# Designing a nanobody against a bacterial Rrf2 family regulator

An aspartate sits on a helical face of our target, a bacterial Rrf2 family transcriptional regulator, with leucines on one side and an arginine and an asparagine on the other. What should a nanobody offer this mixed surface?

Target sequence: MLLTRASEYALLSLDVIRNSNVPMGAEQLATDLCIPKSFLAKILQSLAKKGILESRKGAHGGFILAKTIENISVREVIVAAEGKAPAVFDCTSYVATCPNGAIGT

Starting nanobody: DVQLVESGGGLVNPGGSLRLSCAASGRTGGILYMGWFRQAPGKEREFVVAIFFDRVRNDAVSLEGRFTISRDNAKNTVYLQINSLRPEDTAVYYCASTERLLGSGVRITDEWDYWGQGTLVTVSS

Computed backbone of the complex, before any changes:
Amino acid sequence: MLLTRASEYALLSLDVIRNSNVPMGAEQLATDLCIPKSFLAKILQSLAKKGILESRKGAHGGFILAKTIENISVREVIVAAEGKAPAVFDCTSYVATCPNGAIGT
Amino acid sequence: DVQLVESGGGLVNPGGSLRLSCAASGRTGGILYMGWFRQAPGKEREFVVAIFFDRVRNDAVSLEGRFTISRDNAKNTVYLQINSLRPEDTAVYYCASTERLLGSGVRITDEWDYWGQGTLVTVSS
Repeated sequence: MLLTRASEYALLSLDVIRNSNVPMGAEQLATDLCIPKSFLAKILQSLAKKGILESRKGAHGGFILAKTIENISVREVIVAAEGKAPAVFDCTSYVATCPNGAIGT
Repeated sequence: DVQLVESGGGLVNPGGSLRLSCAASGRTGGILYMGWFRQAPGKEREFVVAIFFDRVRNDAVSLEGRFTISRDNAKNTVYLQINSLRPEDTAVYYCASTERLLGSGVRITDEWDYWGQGTLVTVSS
């Protein structure tokens, strides 16, 4: 099941950035992932505002992880990209409390 | 919870090909990675290949491009196409999935949340 486009792009970007030894620019990421640059730039800025990424300036600038990948939850990435708590969270942790036959899929 | 079921293993001659399948069921909407590991007799389980959305993650050093992963999202199924099979490819092949971001950690068995029972591939000599 696909997440929203913003959340998908955020997660894809983080997976690429985590593998990079250097800061990753928005244009390079957009090209590598085949994502619209202006949309991706907005997502990356939101991730930086929420403390998931850091922005670096200069000729070798771009984005890096602000904290280790182990300390970045998928939930906080979705919140940062969308500005809301993800709907998938409501049922997945509380099977016994979800409506009968509605496990969240 | 996620359940993974592998199929497609069997006995093949050297130079042959096989396609393994892994069907995911249960709470699959949170899956970020699906991938393949293998374990030869007397050896540790080793990473083969994984897929993250539509982007492939591989270990090119050990596999020389003979292993190709693909995904059928409509069926929550991943496939492992194995070409030019060699006797050293004999192993139990395991499907795995995770809801975590892994980066280079895709190689690390302990980072994966769910595992299938495995399917045996035997390459005769």

Every structure and every verdict on binding here is computed, not measured. Numbering runs sequentially along each chain, without an antibody scheme.

That aspartate is the target's Asp15. The nanobody initially reaches it from all three binding loops, through Tyr33 (CDR1), Phe52 and Arg57 (CDR2), and Gly103 (CDR3). Each variant changes the nanobody and is compared with the incumbent, the best design so far.

## Y33A and S104D

Tyr33 hydrogen-bonds to the target's Asp15, and the backbone of Ser104 in CDR3 to its Asn19. In which direction do Y33A and S104D push binding?

Prediction: Downward, with no reliable pose. Alanine cannot make tyrosine's hydrogen bond, and the added negative charge may not suit this site, but either change could be responsible.

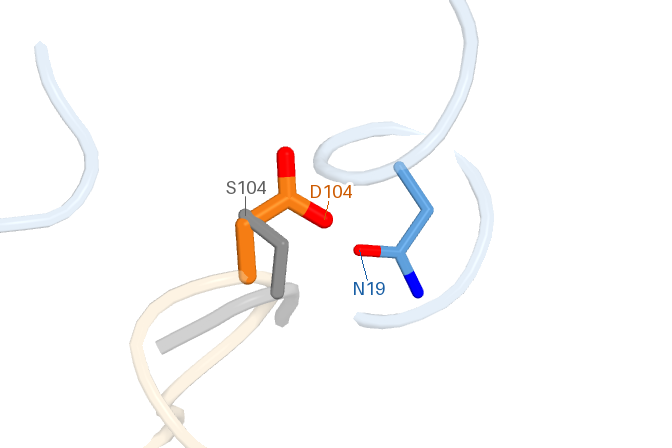
S104D near the target's Asn19, laid onto the incumbent's pose, with the old side chain gray, the new orange and target residues blue. In every panel, a dashed line is a polar contact in that particular model; the description keeps to bonds found in a majority of the models.

## R27I and L101R

Arg27 in CDR1 has no lasting contact. Leu101 in CDR3 rests against the target's Leu14 and Ile69, its backbone bonding to Arg18. With R27I and L101R, should we expect improvement?

Prediction: No, expect a decline. Docking becomes uncertain, possibly because arginine brings charge into a hydrophobic spot beside the target's positive Arg18.

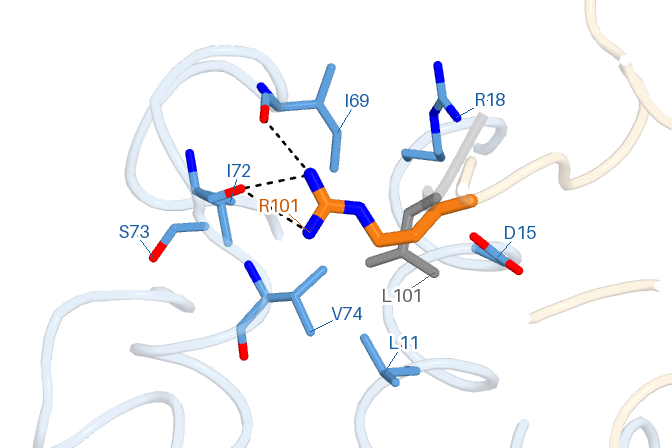
L101R near the target's Asp15, Arg18 and Ile69.

## Y33W and F53G

Tyr33 bonds to the target's Asp15, while Phe53 in CDR2 lies against its Glu8, Leu11 and Leu12. Would dropping Y33W with F53G mean missing a better binder?

Prediction: No, binding declines, and no clear pose emerges. Glycine removes the packing ring and tryptophan lacks the hydroxyl; both are plausible costs.

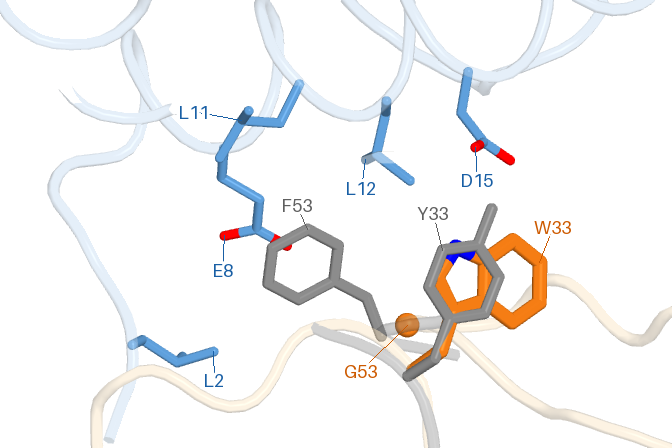
Y33W and F53G on the incumbent's pose, near the target's Leu11, Leu12 and Asp15.

## F53H and G103W

Phe53 covers the target's Leu11 and Leu12, and Gly103 offers a backbone hydrogen bond to its Asp15. Which way do F53H and G103W move binding?

Prediction: Downward, without a dependable pose. Histidine may be too polar for the leucines, or tryptophan too bulky where the loop approaches the helix.

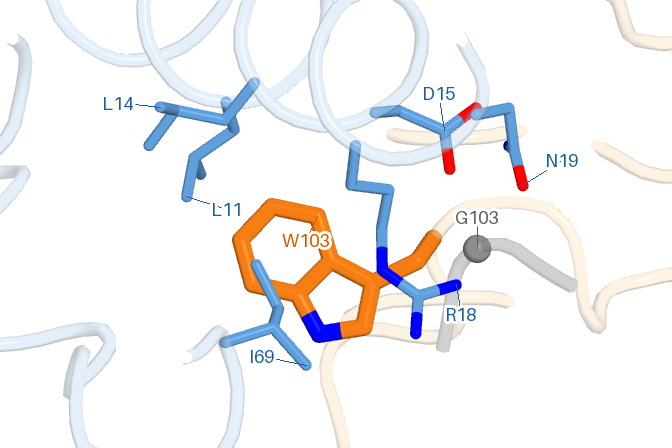
G103W near the target's Asp15, Arg18 and Asn19.

## E99S and S104P

Glu99 in CDR3 grazes the target's Val74, and Ser104's backbone bonds to its Asn19. Should E99S with S104P improve the binder?

Prediction: No, expect weaker binding and an unsettled pose. Proline has no backbone NH and restricts loop shape, which could disturb the Asn19 contact, though E99S may contribute.

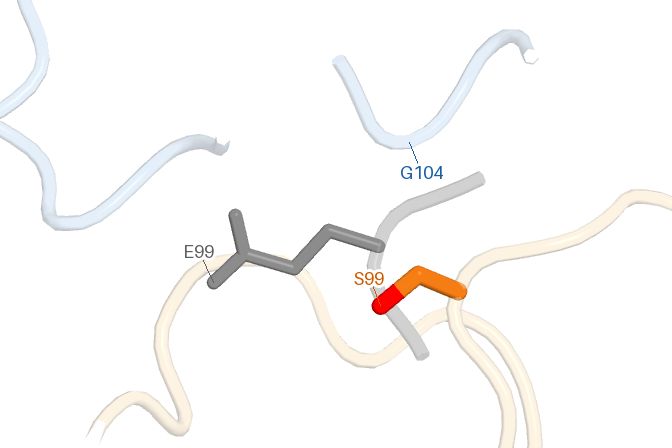
E99S near the target's Gly104.

## R27Y

Arg27 has no regular partner on the target. Would skipping R27Y cost us a better binder?

Prediction: No, it binds about the same, although its pose is uncertain. That fits a position contributing little to the interface. The starting design remains the incumbent.

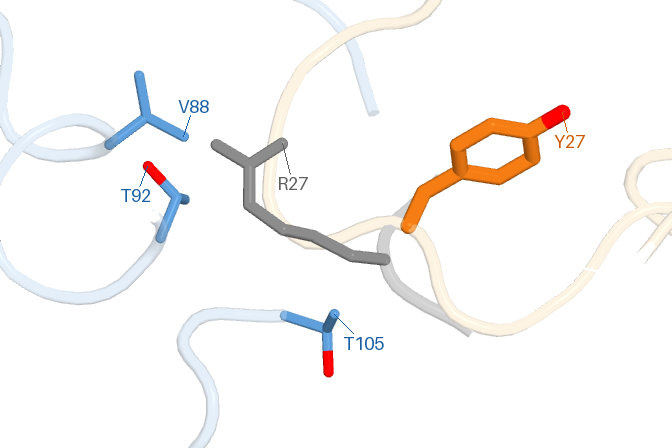
R27Y on the incumbent's pose, near the target's Val88, Thr92 and Thr105.

## F52L and W112Y

Phe52 presses against the target's Leu11, Leu12 and Asp15, while Trp112 in CDR3 makes no consistent contact. Where do F52L and W112Y take binding?

Prediction: Sharply upward, and both changes enter the incumbent. Leu52 touches the target's Leu12 and Asp15, and Tyr112 remains without a steady partner. The pose shifts, and Leu101 leaves the target's Ile69. A smaller hydrophobic side chain at 52 may let the loops settle better against the helix, but neither change is tested alone.

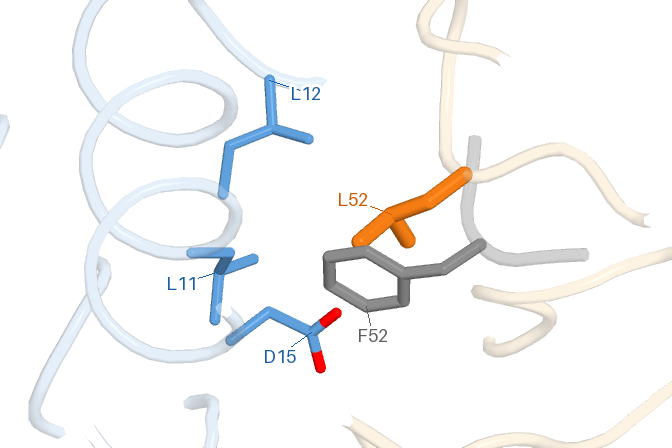
F52L beside the target's Leu11, Leu12 and Asp15.

## F53Y

Phe53 now contacts the target's Leu3 as well as Glu8, Leu11 and Leu12. If we introduce F53Y, should binding improve?

Prediction: No, expect a steep decline and no trustworthy pose. Only a hydroxyl is added, suggesting that this largely hydrophobic patch tolerates little extra length or polarity.

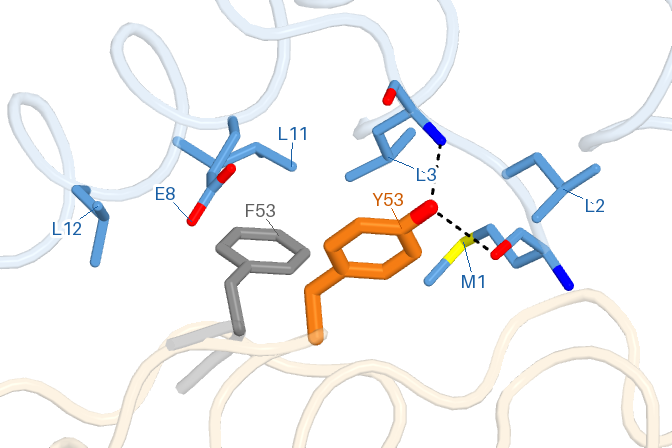
F53Y among the target's Leu3, Glu8, Leu11 and Leu12.

## L102Q and G103Y

In the incumbent, Leu102 and Gly103 of CDR3 both hydrogen-bond through their backbones to the target's Asp15. Would leaving out L102Q with G103Y forfeit a better binder?

Prediction: No, binding falls greatly, and docking is unresolved. Backbone bonds depend on loop shape, which replacing glycine may distort. Both aromatic replacements at 103 fare poorly, though each has a companion change.

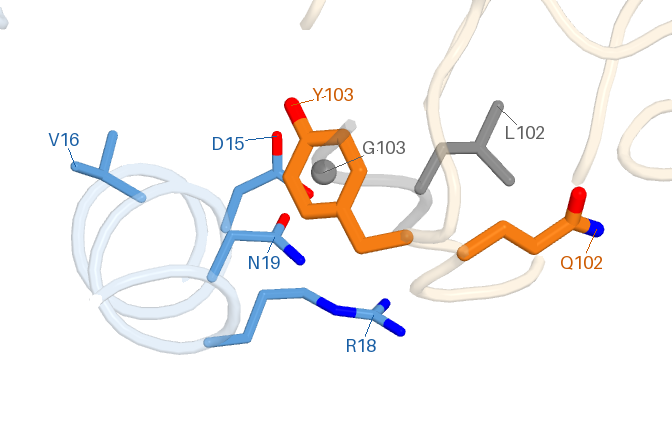
L102Q and G103Y on the incumbent's pose, near the target's Asp15, Arg18 and Asn19.

## R57E

Arg57 forms a salt bridge with the target's Asp15. In which direction does R57E push binding?

Prediction: Far downward. Glu57 holds no steady contact, the pose shifts, and the nanobody's Arg55 gains packing against the target's Leu33. The likely cause is trading attraction to Asp15 for repulsion.

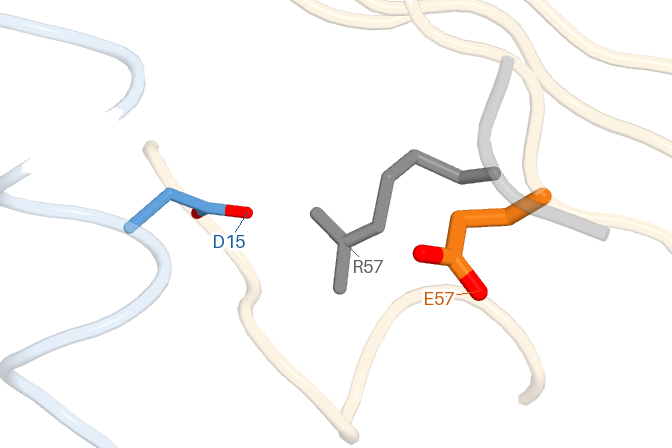
R57E near the target's Asp15.

## R55P and L101V

Arg55 in CDR2 leans on the target's Leu12 and bonds to the backbone of its Leu33. Leu101 now touches the target's Leu11 and Asp15, keeping its backbone bond to Arg18. Should R55P with L101V help?

Prediction: No, expect much weaker binding, with no convincing pose. Proline cannot replace arginine's hydrogen bond, and valine has less reach than leucine; either might explain it.

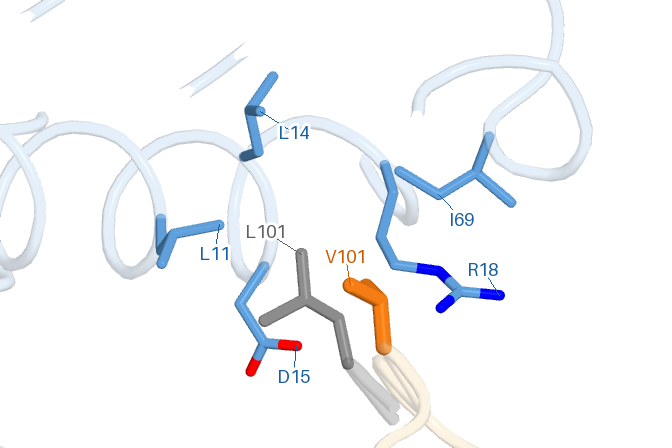
L101V on the incumbent's pose, near the target's Leu11, Leu14 and Arg18.

## Y33H

Tyr33 both lies against the target's Asp15 and hydrogen-bonds to it. Would passing over Y33H mean missing an improvement?

Prediction: No, binding drops steeply, and the pose is uncertain. Histidine can donate a hydrogen bond but is shorter. Together with the alanine and tryptophan variants, this suggests that the exact placement of tyrosine's hydroxyl matters.

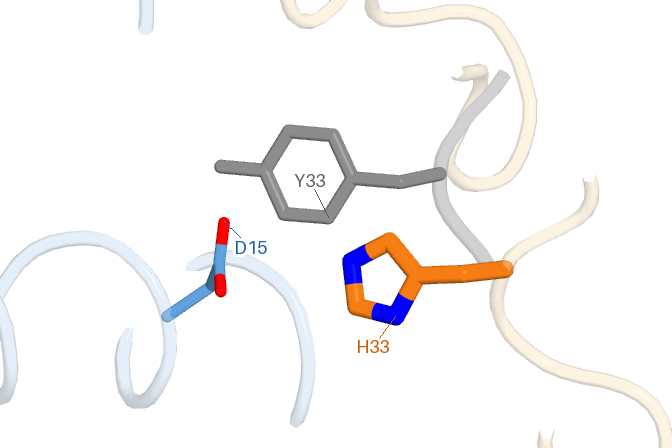
Y33H near the target's Asp15.

## G29R and L101N

Gly29 in CDR1 brushes the target's Met1, while Leu101 meets its Leu11, Asp15 and Arg18. Which way do G29R and L101N send binding?

Prediction: Far downward, with no settled pose. Polar asparagine probably suits the target's Leu11 poorly. Still, every change at 101 comes paired with another, so the case for leucine is indirect.

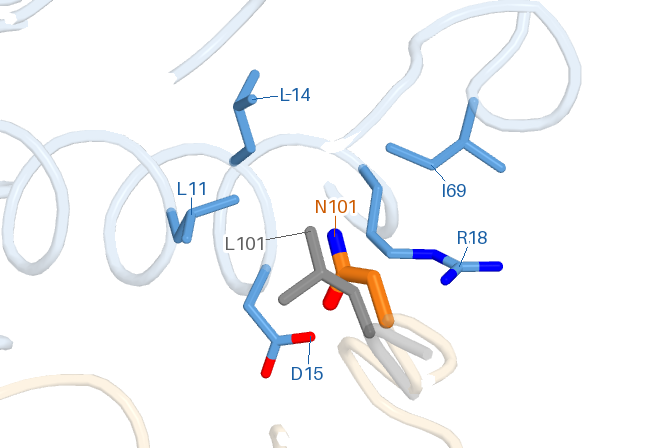
L101N on the incumbent's pose, near the target's Leu11, Asp15 and Arg18.

## D110S

Asp110 in CDR3 has no persistent contact with the target. If we introduce D110S, should we expect a better binder?

Prediction: Yes, improvement is expected, and D110S joins the incumbent. Ser110 makes no steady contact either, so contacts do not explain the gain. Removing the charge might affect the loop's shape or its electrostatics.

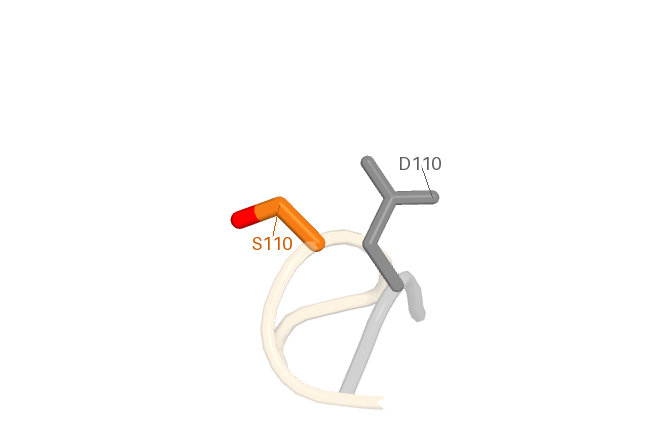
D110S, with no target residue close enough to draw.

## I31E and F53L

Ile31 in CDR1 only skims the target's Met1, and Phe53 spans its Leu3, Glu8, Leu11 and Leu12. Would dropping I31E with F53L lose us a better binder?

Prediction: No, binding weakens greatly. Glu31 finds no stable partner, and Leu53 loses the target's Leu12. The nanobody's Leu32 and Leu101 gain the target's Val74 and Ile69, respectively, but its Asp54 approaches the target's Glu8. That repulsion and the reduced packing at 53 may outweigh the gains.

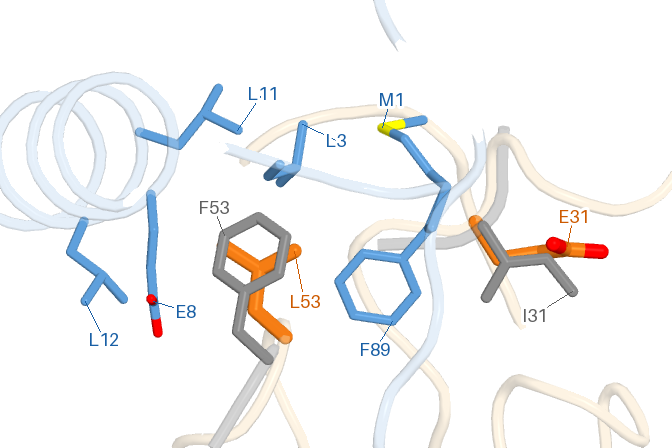
I31E and F53L near the target's Met1, Glu8, Leu11 and Leu12.

## V56T

Val56 in CDR2 makes only glancing contact with the target's Ile103. In which direction does V56T move binding?

Prediction: Steeply downward, leaving no reliable pose. Threonine is similar in shape but more polar. The faint original contact does not explain so large a loss.

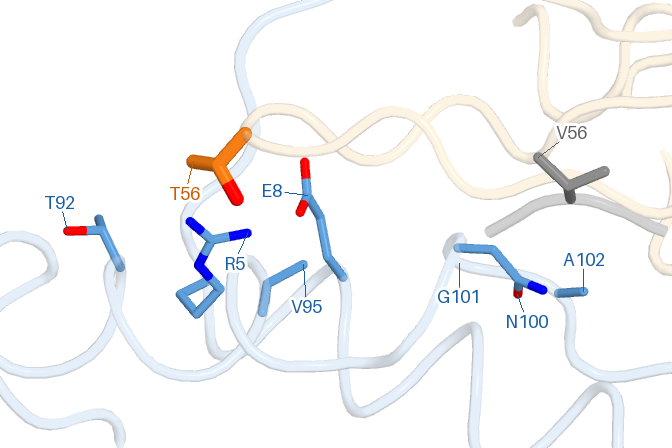
V56T on the incumbent's pose, near the target's Arg5, Glu8 and Thr92.

## F53L

Phe53 sits against the target's Leu3, Glu8, Leu11 and Leu12. Should F53L alone improve the binder?

Prediction: No, expect a large decline, even without I31E. The pose shifts, and Leu53 gains the target's Met1 but loses Leu11. The nanobody's Leu101 regains the target's Ile69 and its Leu102 backbone bonds to Arg18, yet its Asp54 again nears the target's Glu8. Leucine covers only one of Leu11 and Leu12 in each variant, suggesting that phenylalanine's broad ring is needed to span both.

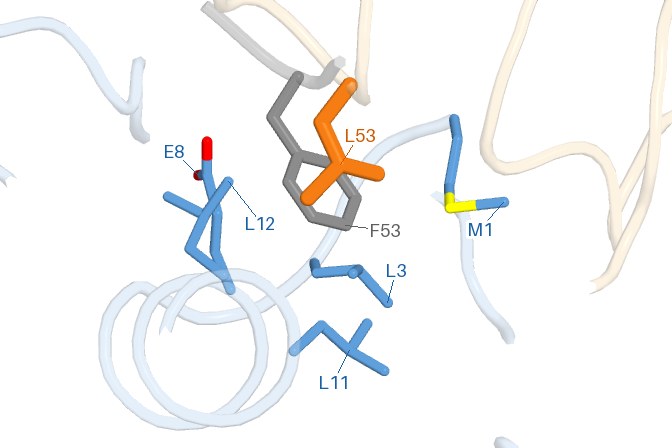
F53L among the target's Met1, Leu3, Glu8, Leu11 and Leu12.

## What this target wants

The best design carries F52L, D110S and W112Y. It is predicted to bind far better than the start, with moderate confidence in the modelled interface.

Final nanobody: DVQLVESGGGLVNPGGSLRLSCAASGRTGGILYMGWFRQAPGKEREFVVAILFDRVRNDAVSLEGRFTISRDNAKNTVYLQINSLRPEDTAVYYCASTERLLGSGVRITSEYDYWGQGTLVTVSS

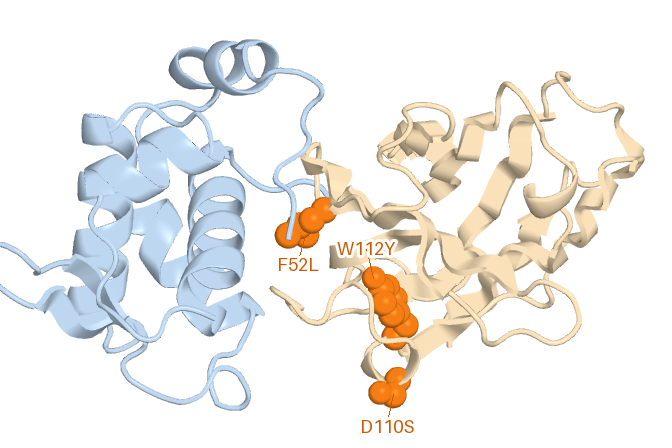
The final complex, with the target pale blue, the nanobody pale orange and changed side chains as orange spheres.

The predictions favor surrounding the target's Asp15 with complementary partners: tyrosine at nanobody position 33, a positive arginine at 57, and backbone hydrogen bonds from Leu102 and Gly103. The backbones of the nanobody's Leu101 and Ser104 extend this network to the target's Arg18 and Asn19.

For the target's leucine-rich patch, they favor phenylalanine at 53, flanked by Leu52, with Leu101 covering the target's Leu11 and Leu14 and Arg55 reaching its Leu12 and Leu33. Val56 and Ser110 are also preferred, for reasons the contacts leave open. Support for Leu52 and Tyr112 is shared.

The predictions argue against negative charge at 57, histidine at 33, threonine at 56, and a smaller or more polar side chain at 53. On the weaker evidence of paired changes, they also discourage polar residues at 101, bulk at 103, and proline at 55 or 104.